Side-chain changes in a nanobody against a cyanobacterial STAS/SEC14 domain-containing protein

The starting design was a 119-residue nanobody, modelled with its three binding loops against a mostly helical surface of a STAS/SEC14 domain-containing protein from Cyanobacteriota. All the structures and binding effects here were predicted by computation, and none was measured.

The target, possibly one domain of the full protein: MSQITVQTQLPFEQLIQTVEQLDSSELEQLIAQAIRVQTKRKTLSLPKDQSLLLQQITQCIPNQLQERYDLLIGKRQDNALTDEEYQELINLGEHIEAIDVKRLENLTKLAKLRQISLNELIQEFQLQPQAL

The starting nanobody: QVQLVESGGGLVQAGGSLRLSCAASGITYGIRIVGWYRQAPGKERELVAGIFTRGGTTYYADSVKGRFTISRDNAKNTVYLQMNSLKPEDTAVYYCAALEFGPLITIYWGQGTQVTVSS

Structure prediction before any mutation:
């Protein structure tokens, strides 16, 4: 029987079962945090240049940025954006795309350092493999 | 419900050109790239070109840089791959793909279109 050691009083299996109670936003945050922890553990055994790339690849968009973007998208769907909020939505979208572009660049660099294909590396980050 | 429908594949002689089209519907805000993978016989699928959905930044694999051009027509919800100076090594099934970026990456696939480059 496994336990999480952060002063928890839950058996691991019970913790896993409570995951089903999370809403979609909470579940995504949990996944992001698990990836950060796993990445930190992996980087302890890697050359520094690979460690840095992997950390950058697994960095999530800051929660505050993502929450504000999602709010404005919702207001756009409701036709409730002010002119200022419309401009803010454009600027946030550009910022998010810059982060996404950098993520793909870093994936490409890491694949080269590991002498594997970009696709092989991307498979480490896939949520839903096409074949079960 | 992301749906991706490819067209434009076929047989072409080396040095020739071909244009692939991907009609994309159901694109959500989480989908950050629409692009093209290819799978040559006996090889894994590889991402050859992509276009980011918001600002239109492009990506190309080294093997196709300078020869392939990805573009989009937002009025038609269509992404194009212009393939020039084709080589026998470009022979593959080409798949339109949409990449959803979250903590992990989700890939949505089209059915694929065959491109054959004869020598």
């Amino acid at each position: 029987m496994s336990q999480i050691t952060v002063q928890t009083q839950l058996p691991f299996e019970q913790l896993i079962q409570t995951v089903e109670q999370l809403d979609s936003s909470e579940l995504e945050q949990l996944i992001a945090q698990a990836i950060r922890v796993q990445t930190k553990r992996k980087t302890l055994s890697l050359p520094k240049d690979q460690s840095l790339l992997l950390q950058q690849i697994t960095q999530c968009i800051p929660n505050q940025l993502q929450e504000r973007y999602d709010l404005l998208i919702g207001k756009r769907q409701d036709n409730a954006l002010t002119d200022e909020e419309y401009q803010e939505l454009i600027n946030l979208g550009e910022h998010i795309e810059a982060i996404d572009v950098k993520r793909l660049e870093n994936l490409t660099k890491l694949a080269k350092l590991r002498q594997i294909s970009l696709n092989e590396l991307i498979q480490e980050f896939q949520l839903q493999p096409q074949a079960l | 419900q992301v749906q991706l429908v490819e067209s434009g594949g076929g047989l072409v002689q080396a040095g020739g050109s071909l244009r692939l089209s991907c009609a994309a519907s159901g694109i959500t805000y989480g989908i950050r790239i629409v692009g093209w993978y290819r799978q040559a016989p006996g090889k894994e699928r590889e991402l050859v070109a992509g276009i980011f959905t918001r600002g239109g930044t492009t990506y190309y694999a080294d093997s196709v840089k300078g020869r392939f051009t990805i573009s989009r027509d937002n009025a038609k919800n269509t992404v194009y791959l212009q393939m020039n100076s084709l080589k026998p090594e470009d022979t593959a099934v080409y798949y339109c793909a949409a990449l959803e970026f979250g903590p992990l990456i989700t890939i949505y696939w089209g059915q694929g279109t065959q491109v054959t480059v004869s020598s």

Numbering runs sequentially along each chain, without an antibody scheme. In CDR1, Tyr29 rested on target Ile73, and Arg32 formed a salt bridge with target Asp100. CDR2 hydrogen-bonded to target Glu97 through residues 54 to 57, while its Phe52 lay across target Glu97, Asp100, Val101 and Leu104. In CDR3, Phe101 met target Asp100 and Arg103, and residues 103 to 105 reached hydrophobic target side chains, including Ile31, Ile35 and Phe125. This was our initial working design, the best so far, against which a new mutant was compared.

1. The first mutant had tryptophan in place of Tyr29, isoleucine in place of Arg32, tyrosine in place of Phe52 and phenylalanine in place of Thr57. The predicted effect was strongly negative, and no reliable pose emerged. The side chains that bonded to target Asp100 and Glu97 were gone, a plausible cost, though the four changes could not be separated.

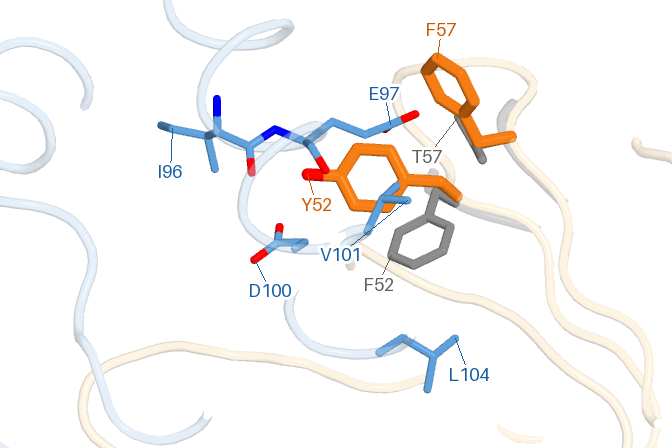
Tyrosine in place of Phe52 and phenylalanine in place of Thr57, laid onto the earlier pose, with old side chains gray, new ones orange, and target residues including Glu97 and Val101 blue. Dashes in these pictures mark polar contacts in a single prediction; some don't hold up in repeat predictions, and the text doesn't count them.

2. Next came lysine in place of Arg54 and alanine in place of Gly55 in CDR2, with glutamine in place of Ile107 in CDR3. The modelled interaction got stronger. Both CDR2 positions kept their backbone hydrogen bonds to target Glu97, while Lys54 added packing on target Tyr69, Gly93 and Ile96, and Ala55 on target Glu94 and Glu97. Gln107 traded packing on target Gln126 for a backbone hydrogen bond. Fuller coverage of the helix may have outweighed hydrogen bonds lost elsewhere. This became the working design.

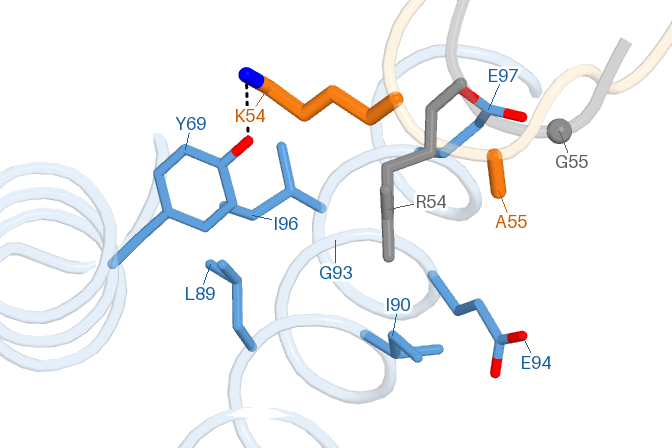
Lysine in place of Arg54 and alanine in place of Gly55, near target Tyr69, Glu94 and Glu97.

3. With histidine in place of Arg32, proline in place of Phe52 and isoleucine in place of Thr57, the modelled interaction became much weaker. The nanobody could not be placed with confidence. Presumably histidine and isoleucine failed to replace the side-chain bonds to target Asp100 and Glu97, or proline could not cover the helix as the aromatic ring had.

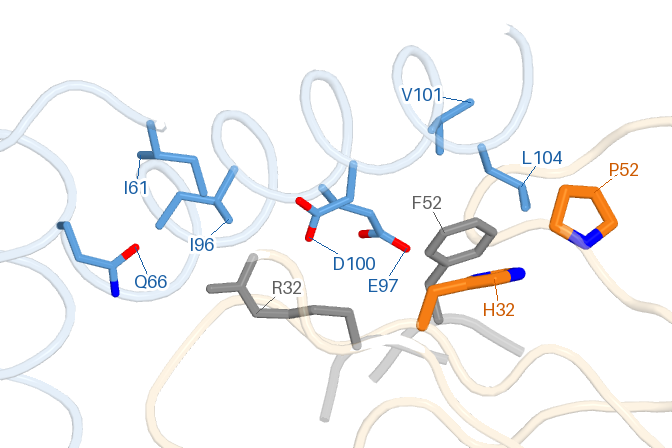
Histidine in place of Arg32 and proline in place of Phe52, near target Glu97 and Asp100.

4. This mutant carried glutamate in place of Ile33, asparagine in place of Gly56, serine in place of Thr57 and threonine in place of Leu99. Its predicted effect was sharply negative. The polar replacements at 33 and 99 lost hydrophobic contacts with target Leu104 and Ile122, respectively. Ser57, lacking threonine's methyl group, left target Val101. Both Asn56 and Ser57 still hydrogen-bonded to target Glu97, which suggested that lost packing was the trouble.

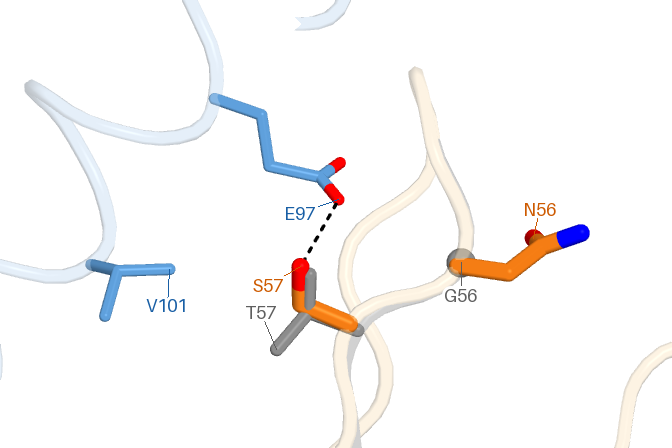
Serine in place of Thr57 and asparagine in place of Gly56, beside target Glu97 and Val101.

5. Threonine in place of Lys54, isoleucine in place of Tyr59, leucine in place of Pro103 and isoleucine in place of Thr106 weakened the modelled interaction. The shorter Thr54 gained a hydrogen bond to target Tyr69 but stopped packing on target Ile96 and Glu97. Position 59 moved from target Leu104 to target Val101. Leu103 added target Ala32, apparently too little compensation, and position 106 stayed peripheral.

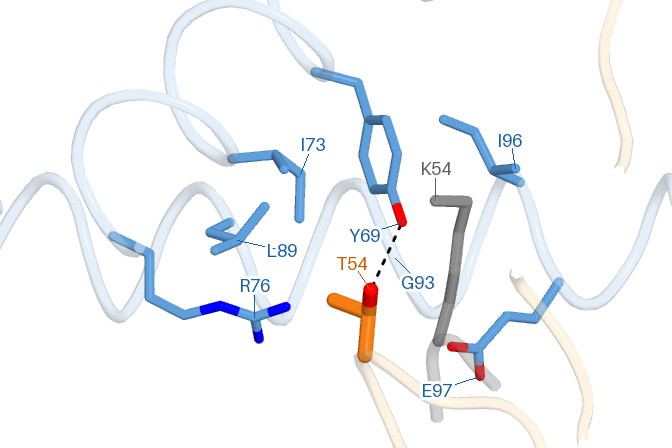
Threonine in place of Lys54, among target Tyr69, Leu89, Gly93 and Ile96.

6. Then came serine in place of Tyr29, leucine in place of Val34, glycine in place of Ala55 and lysine in place of Thr106. The predicted effect was about neutral, and the working design stayed. Tyr29 had by now lost its steady contact, and positions 29, 34 and 106 made little or none after the change. Gly55 gave up alanine's packing but kept the backbone bond to target Glu97, so that methyl group seemed dispensable here.

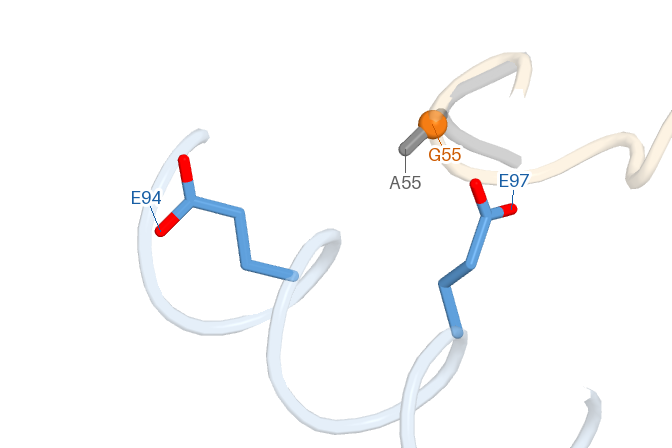
Glycine in place of Ala55, beside target Glu94 and Glu97.

7. Phenylalanine in place of Tyr29, with valine in place of each of Phe52, Tyr59 and Thr106, had a large negative predicted effect. There was no trustworthy pose to inspect. The rings at 52 and 59 had both rested on target Leu104, and valine was probably too short to stand in for them.

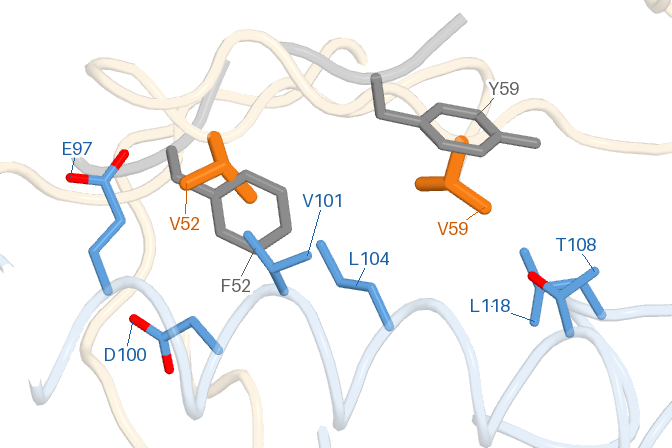
Valine in place of both Phe52 and Tyr59, near target Val101 and Leu104.

8. Here we had tyrosine in place of Phe52, isoleucine in place of both Leu99 and Phe101, and arginine in place of Gln107. The modelled interaction got far weaker, and the nanobody shifted. Tyr52 lost target Leu104, Ile99 lost target Ile122, and Ile101 lost target Arg103 and Leu107. Arg107 hydrogen-bonded to target Asn119 instead of Gln126. Side-chain shape appeared to matter, even among chemically similar residues.

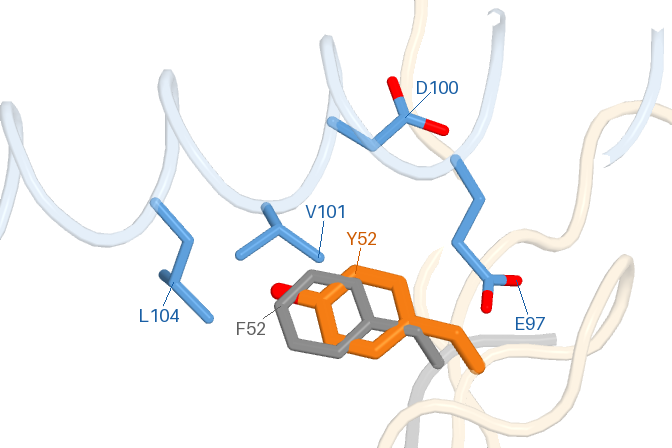
Tyrosine in place of Phe52, with target Glu97, Asp100, Val101 and Leu104.

9. This mutant combined serine in place of both Tyr29 and Arg32, alanine in place of Pro103 and lysine in place of Thr106. The predicted effect was positive. Ser29 hydrogen-bonded to target Asp70, made a backbone bond with target Gln66, and lay against target Tyr69 and Ile73. Ser32 replaced the salt bridge to target Asp100 with a hydrogen bond, removing a positive charge near target Arg103. Ala103 sat on target Ile31 and Ala32, while Lys106 had no lasting contact.

Ser29 and Lys106 had also appeared in the neutral sixth mutant, where Ser29 only grazed the target. Perhaps the changes at 32 or 103 let CDR1 settle closer. All four were carried into the working design.

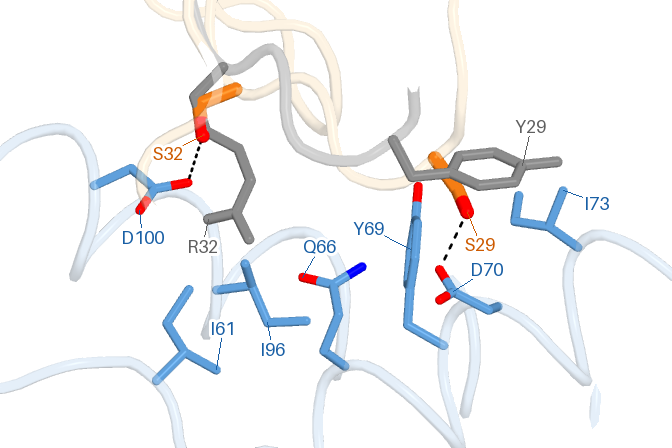
Serine in place of both Tyr29 and Arg32, near target Gln66, Asp70 and Asp100.

10. With aspartate in place of both Phe52 and Phe101, serine in place of Thr57 and valine in place of Ala103, the predicted effect was strongly negative. No convincing pose remained. Both rings had lain against target Asp100, so the carboxylates probably brought repulsion as well as lost packing.

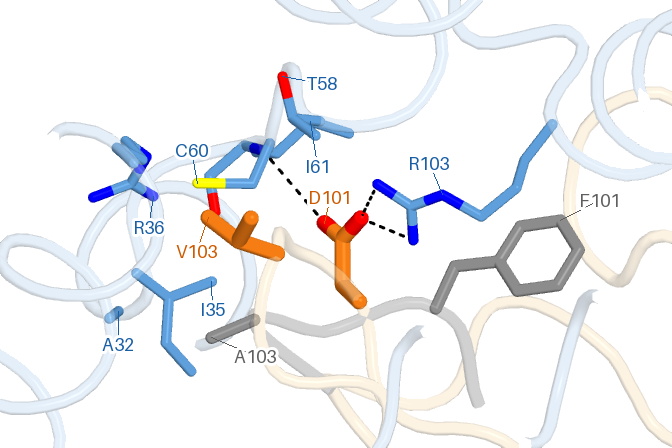
Valine in place of Ala103 and aspartate in place of Phe101, near target Ala32, Ile35 and Arg103.

11. Tryptophan in place of Phe52, proline in place of Gly102, glycine in place of Ala103 and isoleucine in place of the binder's Leu104 left the modelled interaction much weaker. Trp52 kept the old ring's partners. In CDR3, however, Pro102 lost the backbone bond to target Arg103, and the next two residues let go of the hydrophobic patch around target Ile31 and Ile35. Proline's restricted backbone may have reshaped the loop.

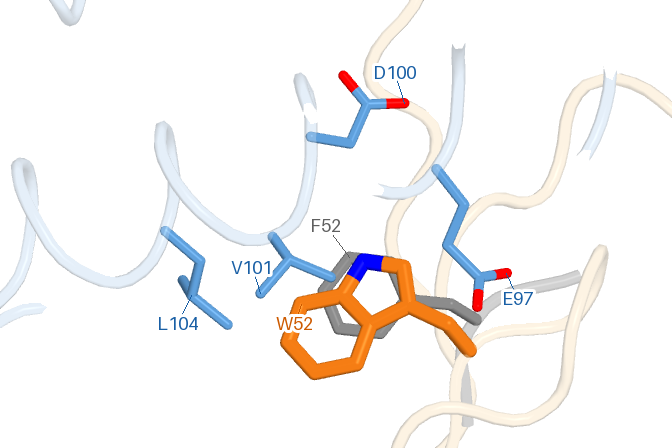
Tryptophan in place of Phe52, with target Glu97, Asp100, Val101 and Leu104.

12. Next were threonine in place of Ser32, glycine in place of Phe52, proline in place of Lys54 and aspartate in place of Gly56. The predicted effect was heavily negative, and the pose moved. Gly52 only brushed target Glu97, and Pro54 lost target Tyr69, Ile96 and the backbone bond to Glu97. Thr32 and Asp56 kept their predecessors' contacts, making 52 and 54 the likelier causes.

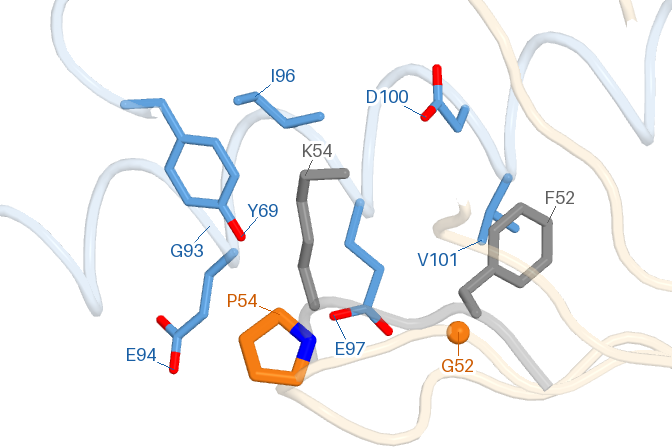
Proline in place of Lys54 and glycine in place of Phe52, near target Gly93, Glu97 and Val101.

13. Aspartate in place of Ser29, phenylalanine in place of Tyr59, isoleucine in place of the binder's Leu104 and alanine in place of Gln107 gave a negative predicted effect. Asp29 kept only target Ile73, possibly repelled by target Asp70. Ile104, branching closer to the backbone than leucine, retained target Ile35 but lost Ile31, Phe125 and Leu127. Ala107 lost the hydrogen bond to target Gln126, while Phe59 preserved tyrosine's packing.

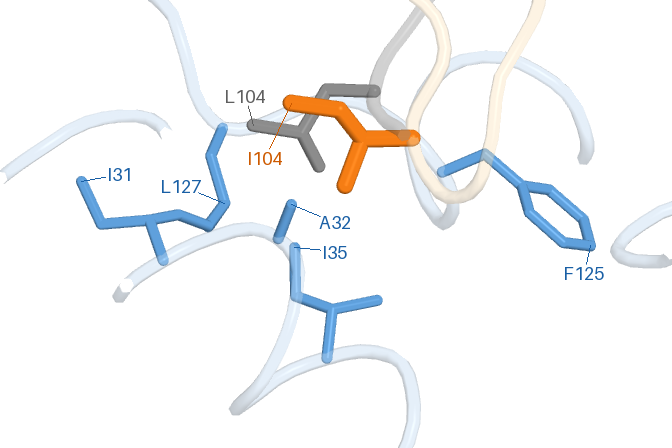
Isoleucine in place of binder Leu104, among target Ile31, Ile35, Phe125 and Leu127.

14. This mutant had tyrosine in place of Phe52, leucine in place of Gly56, glutamine in place of Tyr59 and alanine in place of Phe101. The modelled interaction weakened greatly, leaving the pose uncertain. All three original rings had touched target Leu104, so changing them together plausibly undermined the packing around it.

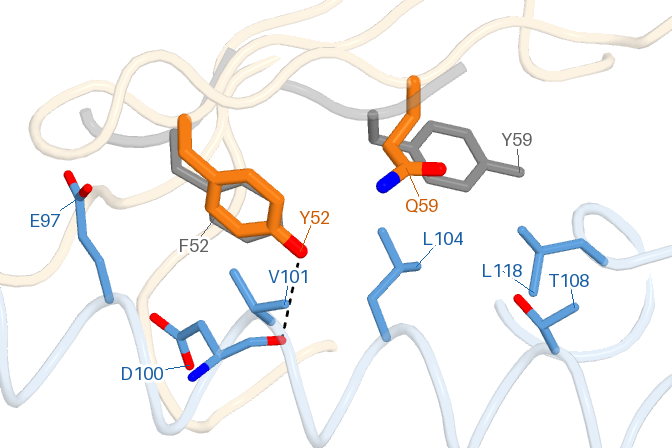
Tyrosine in place of Phe52 and glutamine in place of Tyr59, near target Val101 and Leu104.

15. For isoleucine in place of Thr53, alanine in place of Gly56 and valine in place of Phe101, the predicted effect was negative. Contacts at 53 and 56 were unchanged. Val101 of the binder still touched target Arg103, but lost the backbone bond to it and the packing on target Asp100 and Leu104. Nearby CDR3 contacts with target Phe125 and Ile122 also went, suggesting that the ring had helped seat the loop.

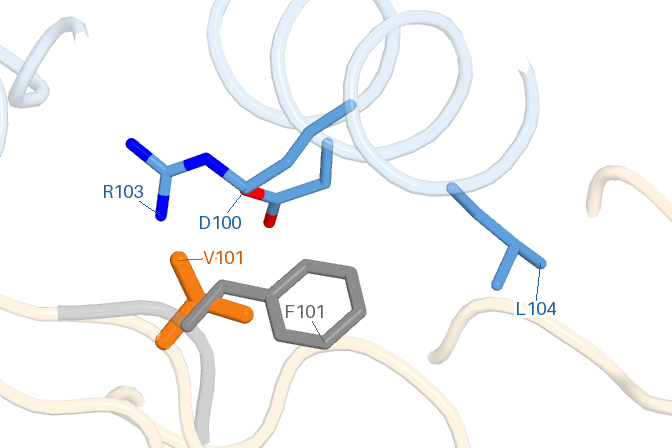
Valine in place of Phe101, beside target Asp100, Arg103 and Leu104.

16. Leucine in place of Phe52, asparagine in place of Lys54 and valine in place of Ala55 made the modelled interaction far weaker. Leu52 no longer reached target Asp100 or Leu104, and Asn54 lost target Gly93 and Ile96. Although Val55 gained packing, Ser29 lost target Tyr69, Asp70 and Ile73. Hydrophobicity alone seemed insufficient at 52, with the caveat that its neighbours changed too.

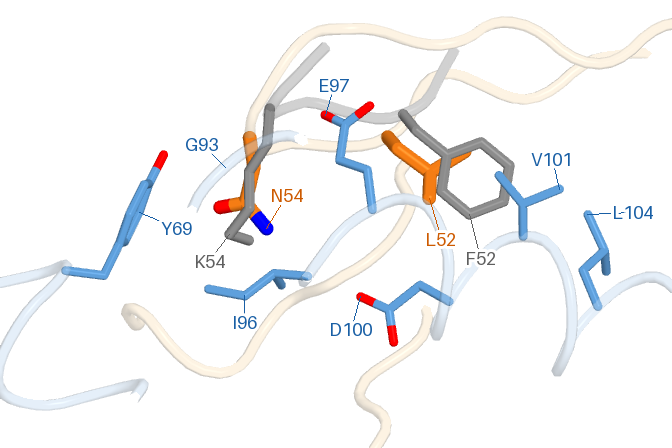
Asparagine in place of Lys54 and leucine in place of Phe52, near target Tyr69, Glu97 and Leu104.

17. Then came leucine in place of Gly30, aspartate in place of Thr53, arginine in place of Lys54 and asparagine in place of Phe101. The modelled interaction got weaker. Positions 30 and 53 stayed marginal. Arg54 gained a salt bridge and Asn101 a hydrogen bond to target Asp100, but Ser32 lost its own bond there. The new polar contacts apparently did not repay that loss, the missing ring on target Leu104, and Ser29's reduced packing.

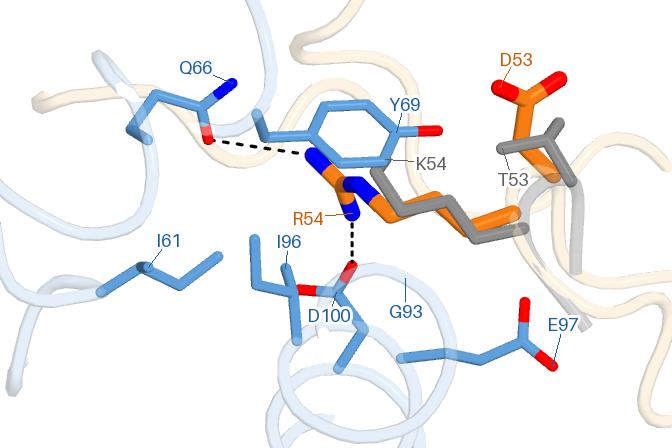
Arginine in place of Lys54 and aspartate in place of Thr53, near target Tyr69, Glu97 and Asp100.

18. With histidine in place of Phe52, valine in place of Gly56, glutamine in place of Ala103 and leucine in place of Ile105, the predicted effect was strongly negative. Without a dependable pose, there were no new contacts to explain it. The more polar residues at 52 and 103 may have been poor partners for target Val101, Leu104 and Ile31.

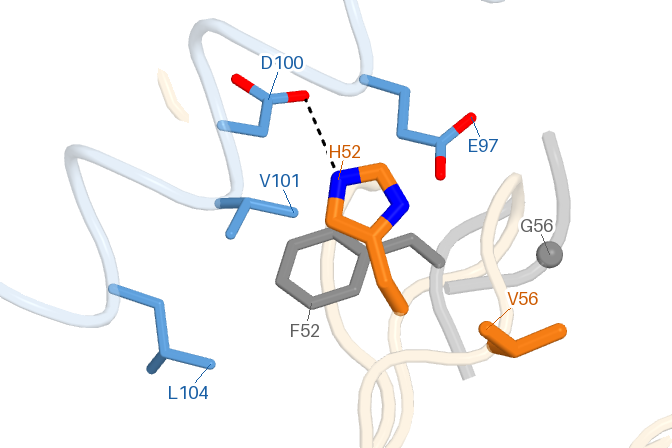
Histidine in place of Phe52 and valine in place of Gly56, near target Glu97 and Val101.

The best design overall was the ninth mutant, with a confidently modelled interface and a predicted interaction far stronger than at the start. It carried Lys54, Ala55 and Gln107 from the second mutant, together with Ser29, Ser32, Ala103 and Lys106.

Its sequence: QVQLVESGGGLVQAGGSLRLSCAASGITSGISIVGWYRQAPGKERELVAGIFTKAGTTYYADSVKGRFTISRDNAKNTVYLQMNSLKPEDTAVYYCAALEFGALIKQYWGQGTQVTVSS

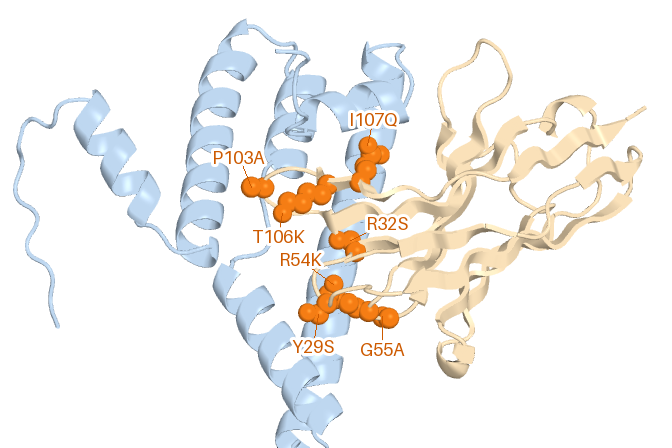
The whole final complex, with the target pale blue, the binder pale orange, and side chains that differ from the start as orange spheres.

So what did this target want from a binder? The predictions favored phenylalanine at binder positions 52 and 101, covering the target helix from Glu97 to Leu104, with an aromatic ring at 59 alongside. Every mutant that replaced either phenylalanine fared worse, although neither was ever changed alone. They also favored CDR2 backbone hydrogen bonds to target Glu97, with a long side chain such as lysine at 54, alanine or glycine at 55, glycine at 56, and threonine at 57 for both bonding and packing.

In CDR1, the favored pairing was small, uncharged serines at 29 and 32, bonding to target Asp70 and Asp100. In CDR3, it was flexible Gly102 and small Ala103, followed by Leu104 and Ile105 on the target's hydrophobic patch and Gln107 bonding to target Gln126. Position 106 contributed little contact. The predictions argued against acidic residues beside the target's carboxylates, proline in these loops, isoleucine at binder position 104, and trading hydrophobic packing for extra polar bonds.